Client: The target is a DUF1922 domain-containing protein from an unclassified Candidatus Bathyarchaeota, and the binder is an antibody Fv, a heavy-chain and a light-chain variable domain.
Target sequence: MYLVIICHNCGQFLLAKTGQKTRRCPYCETRLVLDKAKKVAHTKTAQEASSVIRALKRKNSVGSL
Starting antibody, heavy chain then light chain: VH: QVQLQESGGDLVKPGGSLRLSCAASGFTFSDHNMNWVRQAPGKGLEWLSSINYGGSSINYADSVKGRFTISRDNAKNSLYLQMNSLRAEDTAVYYCARIQIIYGTGTFIDYWGQGTLVTVSS VL: QSALTQPPSASGSPGQSVTISCTGTSSDVVRLRYLSWYQQHPGKAPKLMIYEVTKRPSGVPDRFSGSKSGNTASLTVSGLQAEDEADYFCSSLARSGTWVFGGGTKLTVL

The two are predicted to dock like this:
């Protein structure tokens, strides 16, 4: 089981496993506590989580026409 | 309208302490990360510290680590900077700055207060 | 010693275009993804001009534009006007979760 979370420092979307307590953001190196992180999706597989992240980035993209 | 109002700047002797405050209005303060940034007279901008919206993640510049403490009170819409062991080189205008995050894209400072002057002099 | 390096000065005549550079070390500033530009007039607080490298907030004239190439971001001011005379700073979130400012560029309108 996987989560899609938001880094509270830089705003990037990340995947994490359910059951992990912490995760380091690969973009800004901030240590995230998963219990307190903003969660935007919950998926069965890492591939599904990655697909959700790509879709969220397309929706939020600026300058894409 | 977003407003940030710094206060607490004063003349203080080296080795002294000061507490700066920043009152926020016109937005949901508890949704935003915040920065303190200073500017010495005639000099550039120097980032000092950041705190996330919940107060659980804090970063400091090496120049102030161990001497300055950032904090926030979301119930009072206020940001604070406790400054201890002040030195002449801490003389500056101190700005409170709001951080905006655009999810999946990036983060930046979008609003600044007017600043409060701190002078450290014998 | 800033992770963002700017020229100390730039100048142009009214109506010309001027470009101010901001060069990052690749290890400290996450490929300039978070790069923003601030204008500061004497005695005033900085004002956001450009965020996320290229984007203008509401109320900033379109004669201000941002771009990047490699590890260098650029602010271009076209149709230069007297009120554009100010200090300009670039800024970014850095890899360590800290923030960085460039040293600033004083833009003079001749």
């Amino acid at each position: 089981m996987y989560l899609v979370i938001i880094c509270h420092n830089c705003g990037q979307f990340l995947l994490a496993k359910t059951g992990q307590k912490t995760r380091r953001c690969p973009y800004c190196e901030t240590r995230l506590v998963l219990d307190k992180a903003k969660k935007v999706a919950h998926t069965k597989t890492a591939q599904e989580a990655s697909s959700v992240i790509r879709a969220l980035k397309r929706k939020n993209s600026v300058g894409s026409l | 309208q977003v407003q940030l109002q710094e206060s607490g700047g004063d003349l203080v002797k080296p080795g002294g302490s000061l507490r700066l405050s920043c009152a926020a209005s016109g937005f949901t303060f508890s949704d935003h990360n915040m920065n303190w940034v200073r500017q010495a007279p005639g000099k550039g901008l120097e980032w000092l510290s950041s705190i996330n919206y919940g107060g659980s993640s804090i970063n400091y510049a090496d120049s102030v680590k161990g001497r300055f403490t950032i904090s926030r009170d979301n119930a009072k819409n206020s940001l604070y900077l406790q400054m201890n062991s002040l030195r002449a080189e801490d003389t500056a205008v101190y700005y409170c700055a709001r951080i905006q995050i655009i999810y999946g894209t990036g983060t930046f400072i979008d609003y600044w207060g007017q600043g409060t002057l701190v002078t450290v002099s014998s | 010693q800033s992770a963002l390096t700017q020229p100390p000065s730039a100048s142009g005549s009214p109506g010309q275009s001027v470009t101010i550079s901001c060069t990052g070390t690749s290890s400290d500033v996450v490929r300039l993804r978070y790069l923003s530009w601030y204008q500061q007039h004497p005695g005033k607080a900085p004002k956001l001009m450009i965020y996320e490298v290229t984007k203008r907030p509401s109320g900033v004239p379109d004669r201000f534009s941002g771009s990047k190439s490699g590890n260098t971001a650029s602010l271009t001011v076209s149709g230069l006007q007297a009120e554009d005379e100010a200090d300009y700073f670039c800024s970014s979130l850095a890899r360590s979760g800290t923030w960085v400012f460039g040293g600033g560029t004083k833009l003079t309108v001749l």
What kind of protein is this, and where does the antibody sit?

Consultant: It is a small archaeal domain with two CxxC motifs, a pattern common in zinc-binding proteins. The starting antibody covers the loop H8, N9 and C10, the strand residues G11, Q12 and F13 beside it, and a second stretch, Y27, C28 and E29. Heavy-chain N33, N52, Y53 and S57 gather around target H8, the heavy-chain CDR-H3 runs along G11 to F13, and the light chain covers C10 and the Y27 stretch. Numbering is sequential along each chain, not an antibody scheme. All of this, shapes and binding verdicts alike, is computed; nothing has been measured.

Client: The first design changes heavy-chain Y53→N in CDR-H2 and G104→N in CDR-H3. Does the pair reduce binding to the target?

Consultant: Yes, the prediction is a large reduction, so the starting antibody remains the incumbent. Y53 packs against target H8, and G104 pairs backbone to backbone with target G11. Neither asparagine is placed reliably by the model. Asparagine lacks tyrosine's aromatic ring, and at 104 it adds a side chain where there was none; either could plausibly hurt, and the pair doesn't say which does.

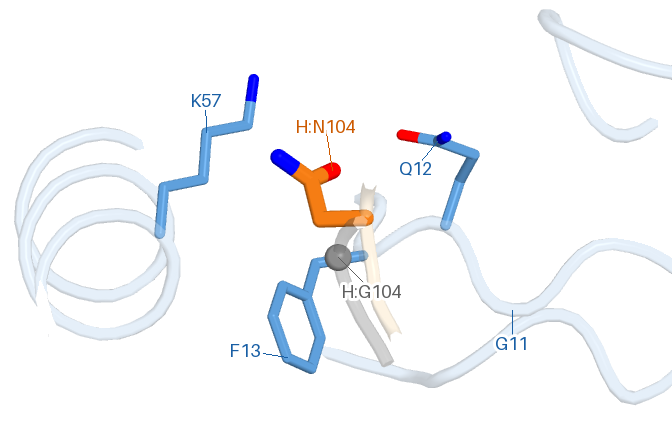
Close-up of heavy-chain G104→N near target G11, Q12, F13 and K57, with the old side chain in gray, the new one in orange and the target's residues in blue. Only one of the repeated predictions is pictured each time, with dashes for its possible hydrogen bonds; some don't hold up in repeat predictions, and the text doesn't count them.

Client: Next, heavy-chain N33→K in CDR-H1 with G106→F in CDR-H3. Good idea or bad idea for binding?

Consultant: Bad idea, by the prediction; binding drops, and the incumbent stays. The N33 side chain hydrogen-bonds to the backbone of target H8, while G106 only skirts C10 and Q12. Both replacements lose a dependable position in the model. Both are also much larger than what they replace, which is a likely problem in a close-fitting interface, though the two effects can't be separated.

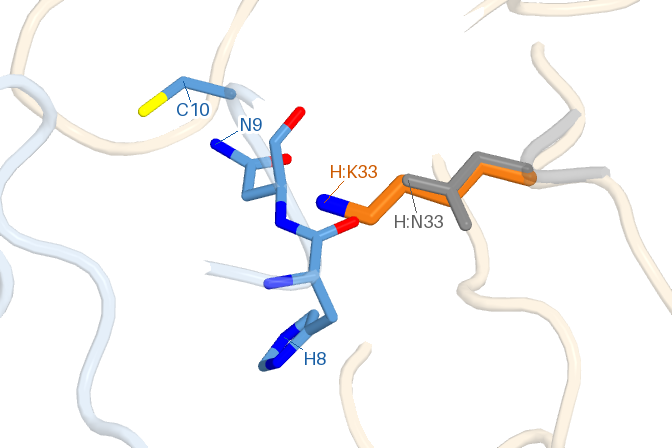
Heavy-chain N33→K laid onto the earlier design's pose, near target H8, N9 and C10.

Client: Take heavy-chain N33→I alone, then. Is it correct to say that this design outperforms the incumbent?

Consultant: Incorrect; it is predicted to underperform, and the incumbent stays. I33 keeps only a faint contact with target H8, and the hydrogen bond to that residue's backbone is gone. Heavy-chain N52 and S57 lose their contacts with H8 as well. The likely reason is simple: an isoleucine side chain can't hydrogen-bond, and asparagine's can.

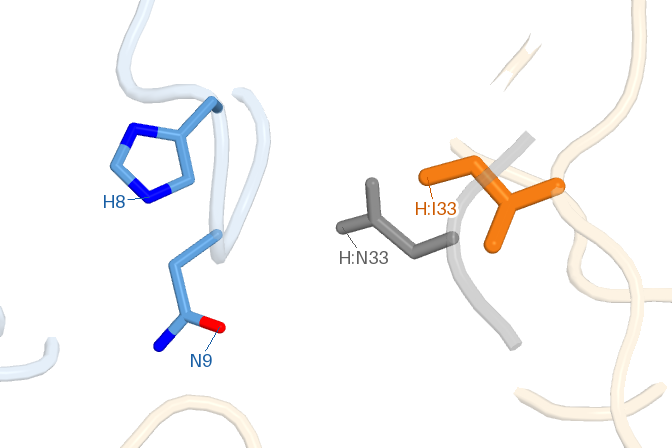
Close-up of heavy-chain N33→I near target H8 and N9.

Client: The next design has heavy-chain G104→W in CDR-H3 and light-chain S96→V in CDR-L3. How does that change affinity for the target?

Consultant: Probably lowers it, and by a lot. The incumbent is unchanged. G104 again starts from its backbone pairing with target G11, and S96 from a light touch on C28 and E29. The model can't settle either new side chain. Tryptophan's bulk at 104 is a reasonable suspect, but S96→V came with it, so the blame stays shared.

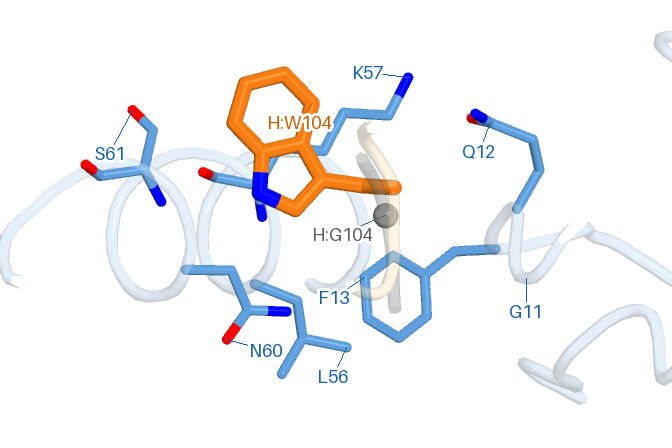
Close-up of heavy-chain G104→W near target G11, Q12, F13, L56, K57, N60 and S61.

Client: Now heavy-chain T105→A, next door in CDR-H3. Does it reduce binding?

Consultant: No, predicted binding holds at about the same level. With no gain to carry forward, the incumbent stays. T105 hydrogen-bonds to target Q12 through its own backbone, and A105 makes the same bond. That probably explains the tolerance: the contact doesn't depend on the side chain that was trimmed.

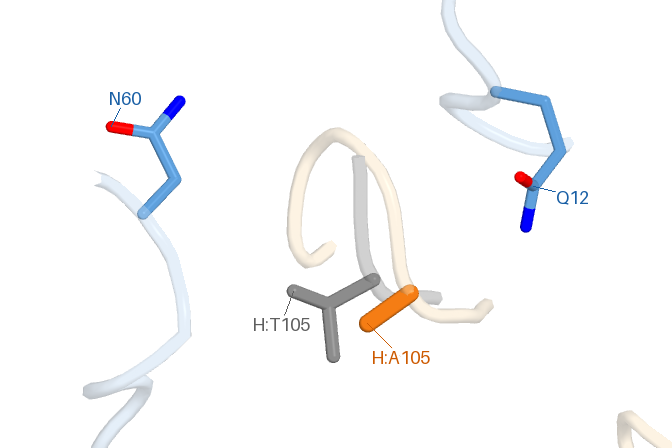
Close-up of heavy-chain T105→A near target Q12 and N60.

Client: Over to the light chain: Y34→F in CDR-L1 with Y51→G in the framework. Good idea or bad idea?

Consultant: Good idea, on the prediction; affinity rises, and this design becomes the incumbent. Y34 packs on target C10, and F34 packs on both C10 and Y27. Y51 has no steady contact, while G51 lies close to target L65. Nearby, light-chain K55 now packs on target S64 and L65, and R56 pairs backbone to backbone with L65. Heavy-chain N52 and S57 loosen from H8, so the gain has a cost. Phenylalanine is less polar than tyrosine, which may suit the contact with Y27, but the two changes are never tested apart.

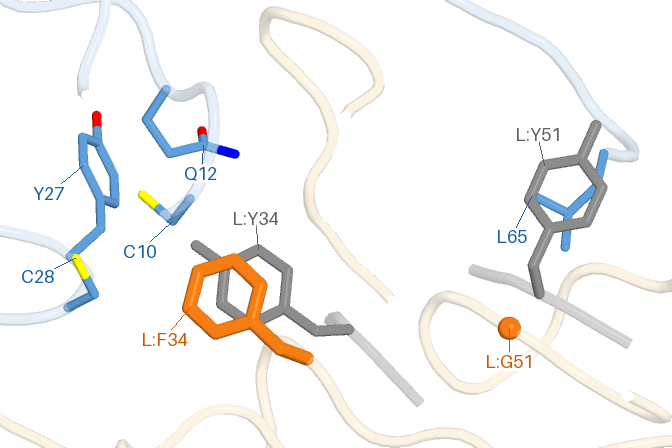
Close-up of light-chain Y34→F and Y51→G near target C10, Q12, Y27, C28 and L65.

Client: On that new incumbent, heavy-chain T107→Y in CDR-H3. Is it correct to say it outperforms?

Consultant: Incorrect; it is predicted to fall far short, and the incumbent stays. T107 is a small residue packed on target C10. Y107 has no trustworthy position in the model. Tyrosine is far larger than threonine, so the likeliest reading is that there isn't room for it.

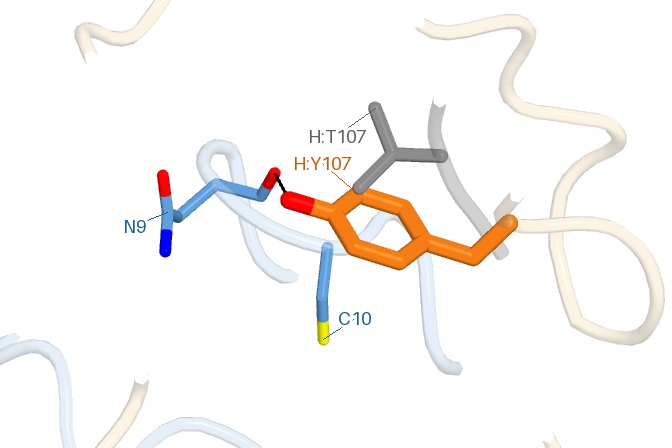
Close-up of heavy-chain T107→Y near target N9 and C10.

Client: Heavy-chain S57→E in CDR-H2 with light-chain G51→Y in the framework. How does that change affinity?

Consultant: Probably lowers it; the incumbent stays. Locally both changes add contact: E57 packs on target H8, which S57 only brushes in this incumbent, and Y51 packs on target L65. But light-chain K55 loses its hydrogen bond to the backbone of target V62 and its packing on S64 and L65. Perhaps the bulky tyrosine displaces K55, a poor trade, although the glutamate's share is unknown.

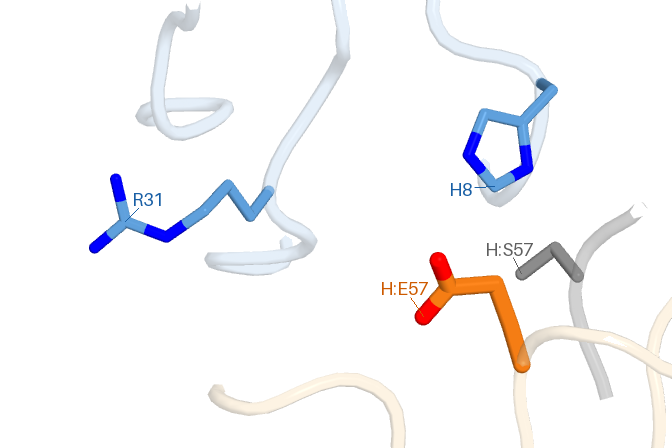
Close-up of heavy-chain S57→E near target H8 and R31.

Client: Light-chain R33→K with F34→Y, both in CDR-L1. Does this pair reduce binding?

Consultant: Yes, predicted binding falls, and the incumbent stays. R33 packs on target Y27, whereas K33 here only grazes Q12. F34 packs on C10 and Y27, whereas Y34 makes loose contact with C10, Q12 and Y27. Light-chain R56 also loses its backbone pairing with L65. Restoring tyrosine's polar hydroxyl may weaken the packing, but the lysine could equally be responsible.

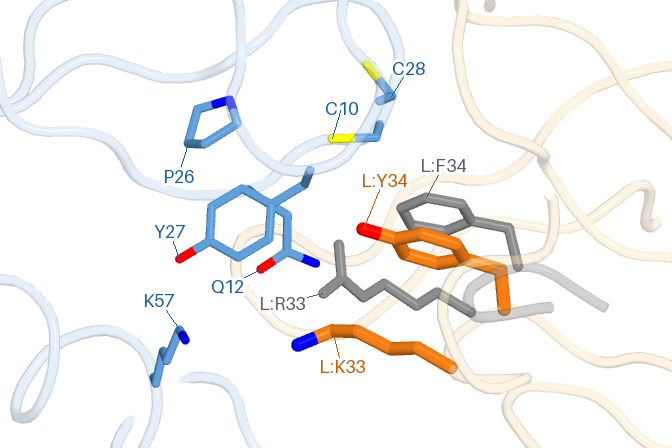
Close-up of light-chain F34→Y and R33→K near target C10, Q12, P26, Y27, C28 and K57.

Client: Heavy-chain F108→I, at the end of CDR-H3. Good idea or bad idea?

Consultant: Bad idea; predicted binding drops sharply, and the incumbent stays. Both F108 and I108 pack on target L65, so the direct contact looks preserved. The one recorded loss is the light-chain R56 backbone pairing with L65. Isoleucine lacks the flat aromatic ring, which may matter, but the contacts don't really account for so large a drop.

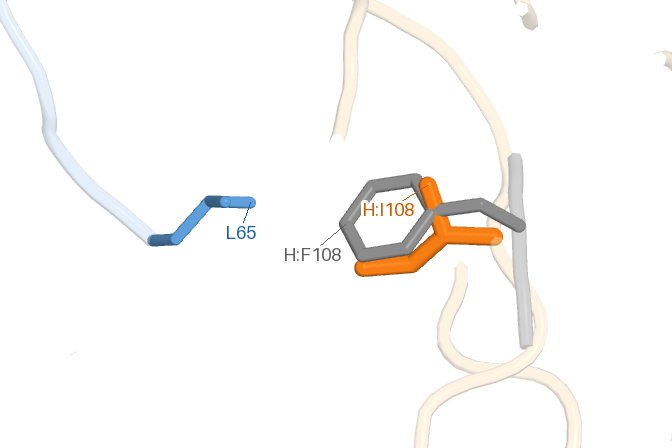
Close-up of heavy-chain F108→I near target L65.

Client: Light-chain R33→K again, this time with A94→G in CDR-L3. Does this design outperform the incumbent?

Consultant: Correct; it is predicted to outperform, and it becomes the incumbent. K33 gives up arginine's packing on target Y27 and hydrogen-bonds to Q12. G94, like A94, sits at the margin of C28. Around them, light-chain V30 now packs on Y27, and S96 hydrogen-bonds to E29 through both backbone and side chain, while L93 loses N9. The new polar contacts plausibly help, but whether the lysine or the glycine brings them isn't resolved.

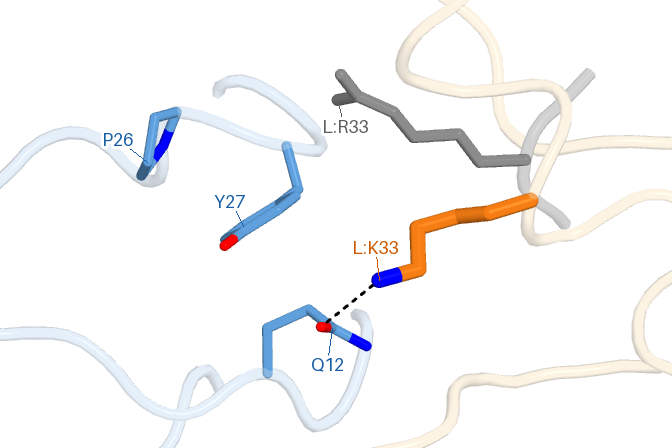
Close-up of light-chain R33→K near target Q12, P26 and Y27.

Client: Heavy-chain G104→L in CDR-H3 plus light-chain P57→K in CDR-L2. What happens to affinity?

Consultant: Probably lowers it, so the incumbent stays. L104 keeps the backbone pairing with target G11 and adds packing on F13, L56, K57 and N60. Against that, light-chain P57 packs on target L65 and its lysine replacement barely reaches it, and heavy-chain Y103 loses a backbone hydrogen bond to N60. Extra contact at 104 evidently isn't enough here; swapping proline for a charged lysine beside greasy L65 may be part of the reason.

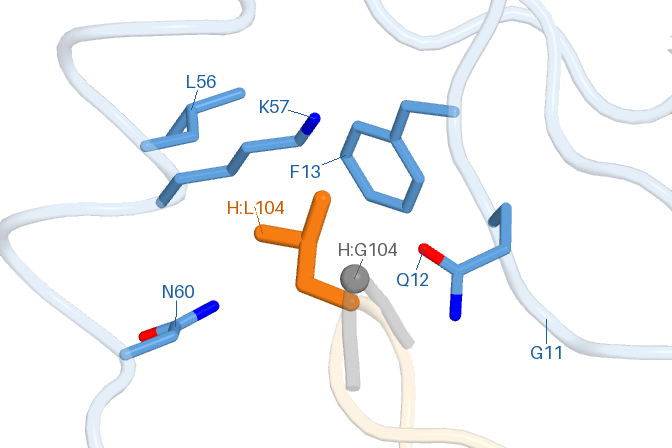
Close-up of heavy-chain G104→L near target G11, Q12, F13, L56, K57 and N60.

Client: Light-chain K55→L in CDR-L2, alone. Does it reduce binding?

Consultant: Yes, and the predicted loss is large; the incumbent stays. K55 hydrogen-bonds to the backbone of target V62 and packs along V62, G63, S64 and L65. L55 keeps only G63, and the neighboring R56 loses its pairing with L65. Leucine is greasy but can't form the lysine's hydrogen bond, a likely contributor.

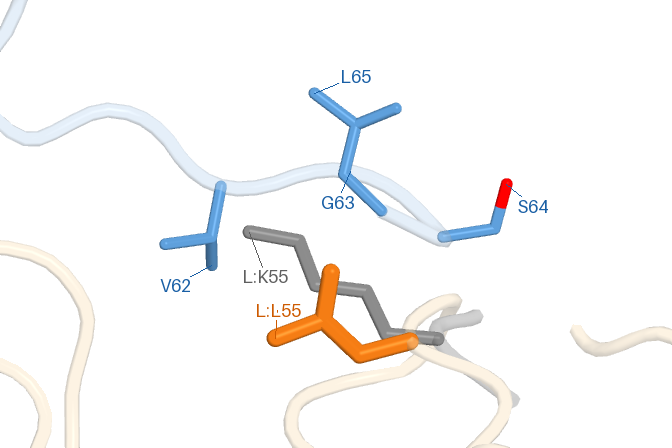
Close-up of light-chain K55→L near target V62, G63, S64 and L65.

Client: Heavy-chain F108→Y in CDR-H3 with light-chain V30→G in CDR-L1. Good idea or bad idea?

Consultant: Bad idea, by the model; binding drops and the incumbent stays. Y108 still packs on target L65, but G30 gives up V30's packing on Y27. Heavy-chain I101 and Y103 gain contact with G11, and I102 with S64, yet light-chain K55 loses V62 and S64. Glycine has no side chain to cover Y27, which probably hurts, though the tyrosine may contribute too.

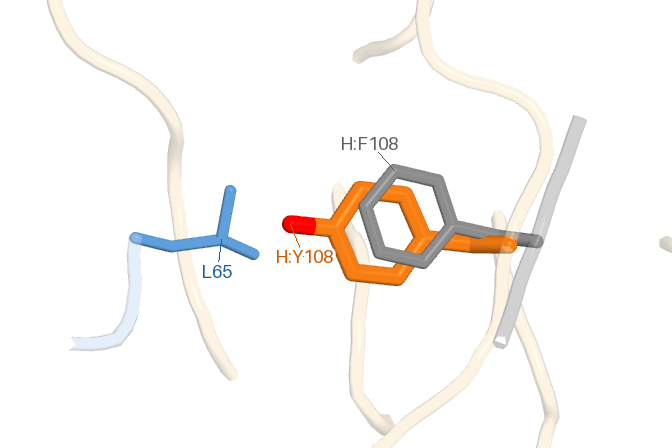
Close-up of heavy-chain F108→Y near target L65.

Client: Heavy-chain N52→F in CDR-H2, by itself. Is it correct to say it outperforms the incumbent?

Consultant: Correct; predicted binding improves, and this is the new incumbent. N52 only brushes target H8, whereas F52 packs on it. Heavy-chain Y53 gives up its own packing on H8, and Y103 loses its backbone bond to N60, so the gain comes despite some losses. A large aromatic ring probably covers the histidine better than a small polar side chain.

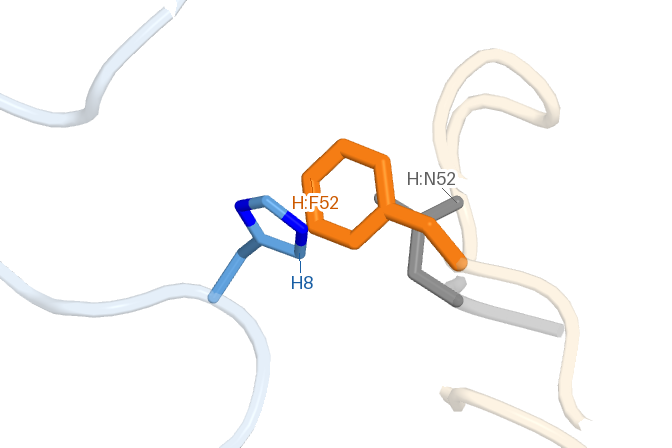
Close-up of heavy-chain N52→F near target H8.

Client: Light-chain G94→R in CDR-L3. How does that change affinity?

Consultant: Probably lowers it; the incumbent stays. G94 sits at the edge of target C28, and R94 reaches only the fringe of N9. Light-chain L93 gains packing on N9, but S96 loses both hydrogen bonds to E29, and K33 trades its hydrogen bond with Q12 for packing. The long, charged arginine likely disturbs the loop around it.

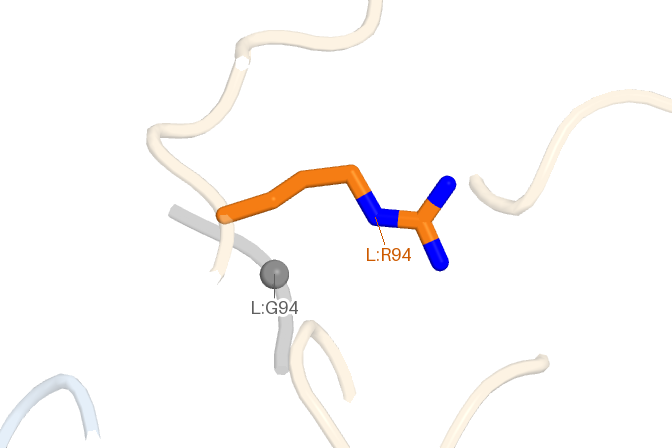
Close-up of light-chain G94→R, with no target residue close enough to be drawn.

Client: Light-chain K55→V in CDR-L2. Does it reduce binding?

Consultant: Yes, predicted binding falls, and the incumbent stays. V55 has no steady contact with the target, so K55's hydrogen bond to the V62 backbone and its packing on V62, S64 and L65 all go. R56 loses its pairing with L65 and heavy-chain I102 its packing on V62, while Y103 regains its bond to N60. Valine is probably too short, and it can't hydrogen-bond through its side chain.

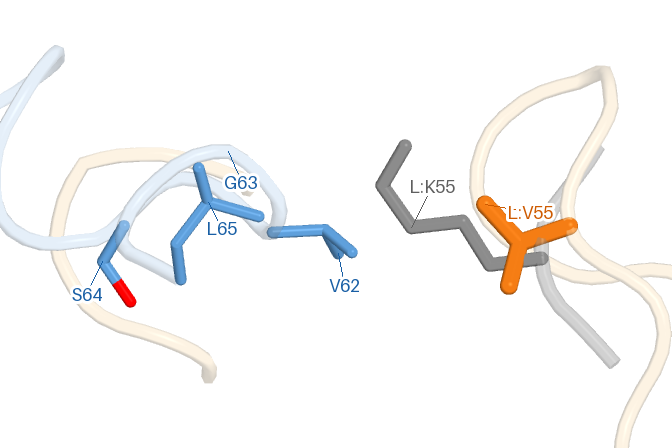
Close-up of light-chain K55→V near target V62, G63, S64 and L65.

Client: Which design stands as the overall best, and what does this target want from a binder?

Consultant: The best is the heavy-chain N52→F design, which also carries light-chain R33→K, Y34→F, Y51→G and A94→G. It is predicted to bind far better than the starting antibody.
Final antibody, heavy chain then light chain: VH: QVQLQESGGDLVKPGGSLRLSCAASGFTFSDHNMNWVRQAPGKGLEWLSSIFYGGSSINYADSVKGRFTISRDNAKNSLYLQMNSLRAEDTAVYYCARIQIIYGTGTFIDYWGQGTLVTVSS VL: QSALTQPPSASGSPGQSVTISCTGTSSDVVRLKFLSWYQQHPGKAPKLMIGEVTKRPSGVPDRFSGSKSGNTASLTVSGLQAEDEADYFCSSLGRSGTWVFGGGTKLTVL

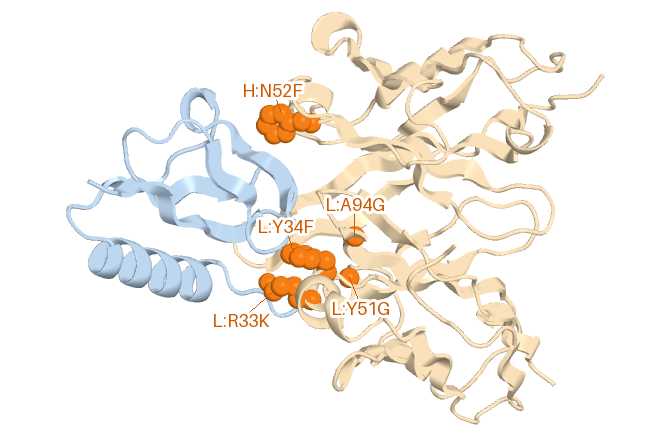
The whole final complex, with the target in pale blue, the binder in pale orange and the side chains that differ from the start as orange spheres.

Consultant: The predictions favor four things. Around target H8, they favor an aromatic at heavy-chain 52 and asparagine at 33, whose side chain bonds to the H8 backbone; isoleucine there loses that bond.

Along G11 to C10, they favor a compact CDR-H3. Keep glycine at 104, with some doubt, since every replacement there came with another change. Keep threonine at 107, where tyrosine fares far worse. Position 105 tolerates alanine because its backbone makes the contact.

At the target's tail, V62 to L65, they favor lysine at light-chain 55, the clearest lesson there: leucine and valine, each tried alone, both lose. Phenylalanine at heavy-chain 108 is also worth keeping; isoleucine alone is much worse, and tyrosine was tried only alongside another change.

Across Q12 and Y27 to E29, the best design uses light-chain K33 on Q12, F34 on C10, Q12 and Y27, and R31 and S96 on E29. K33 and F34 arrived in pairs, so their separate worth is unproven. Glycine at 94 is preferable to arginine.

What to avoid, then, is bulk in the tight parts of CDR-H3, a greasy replacement for K55, and any new contact that costs the hydrogen bonds around it.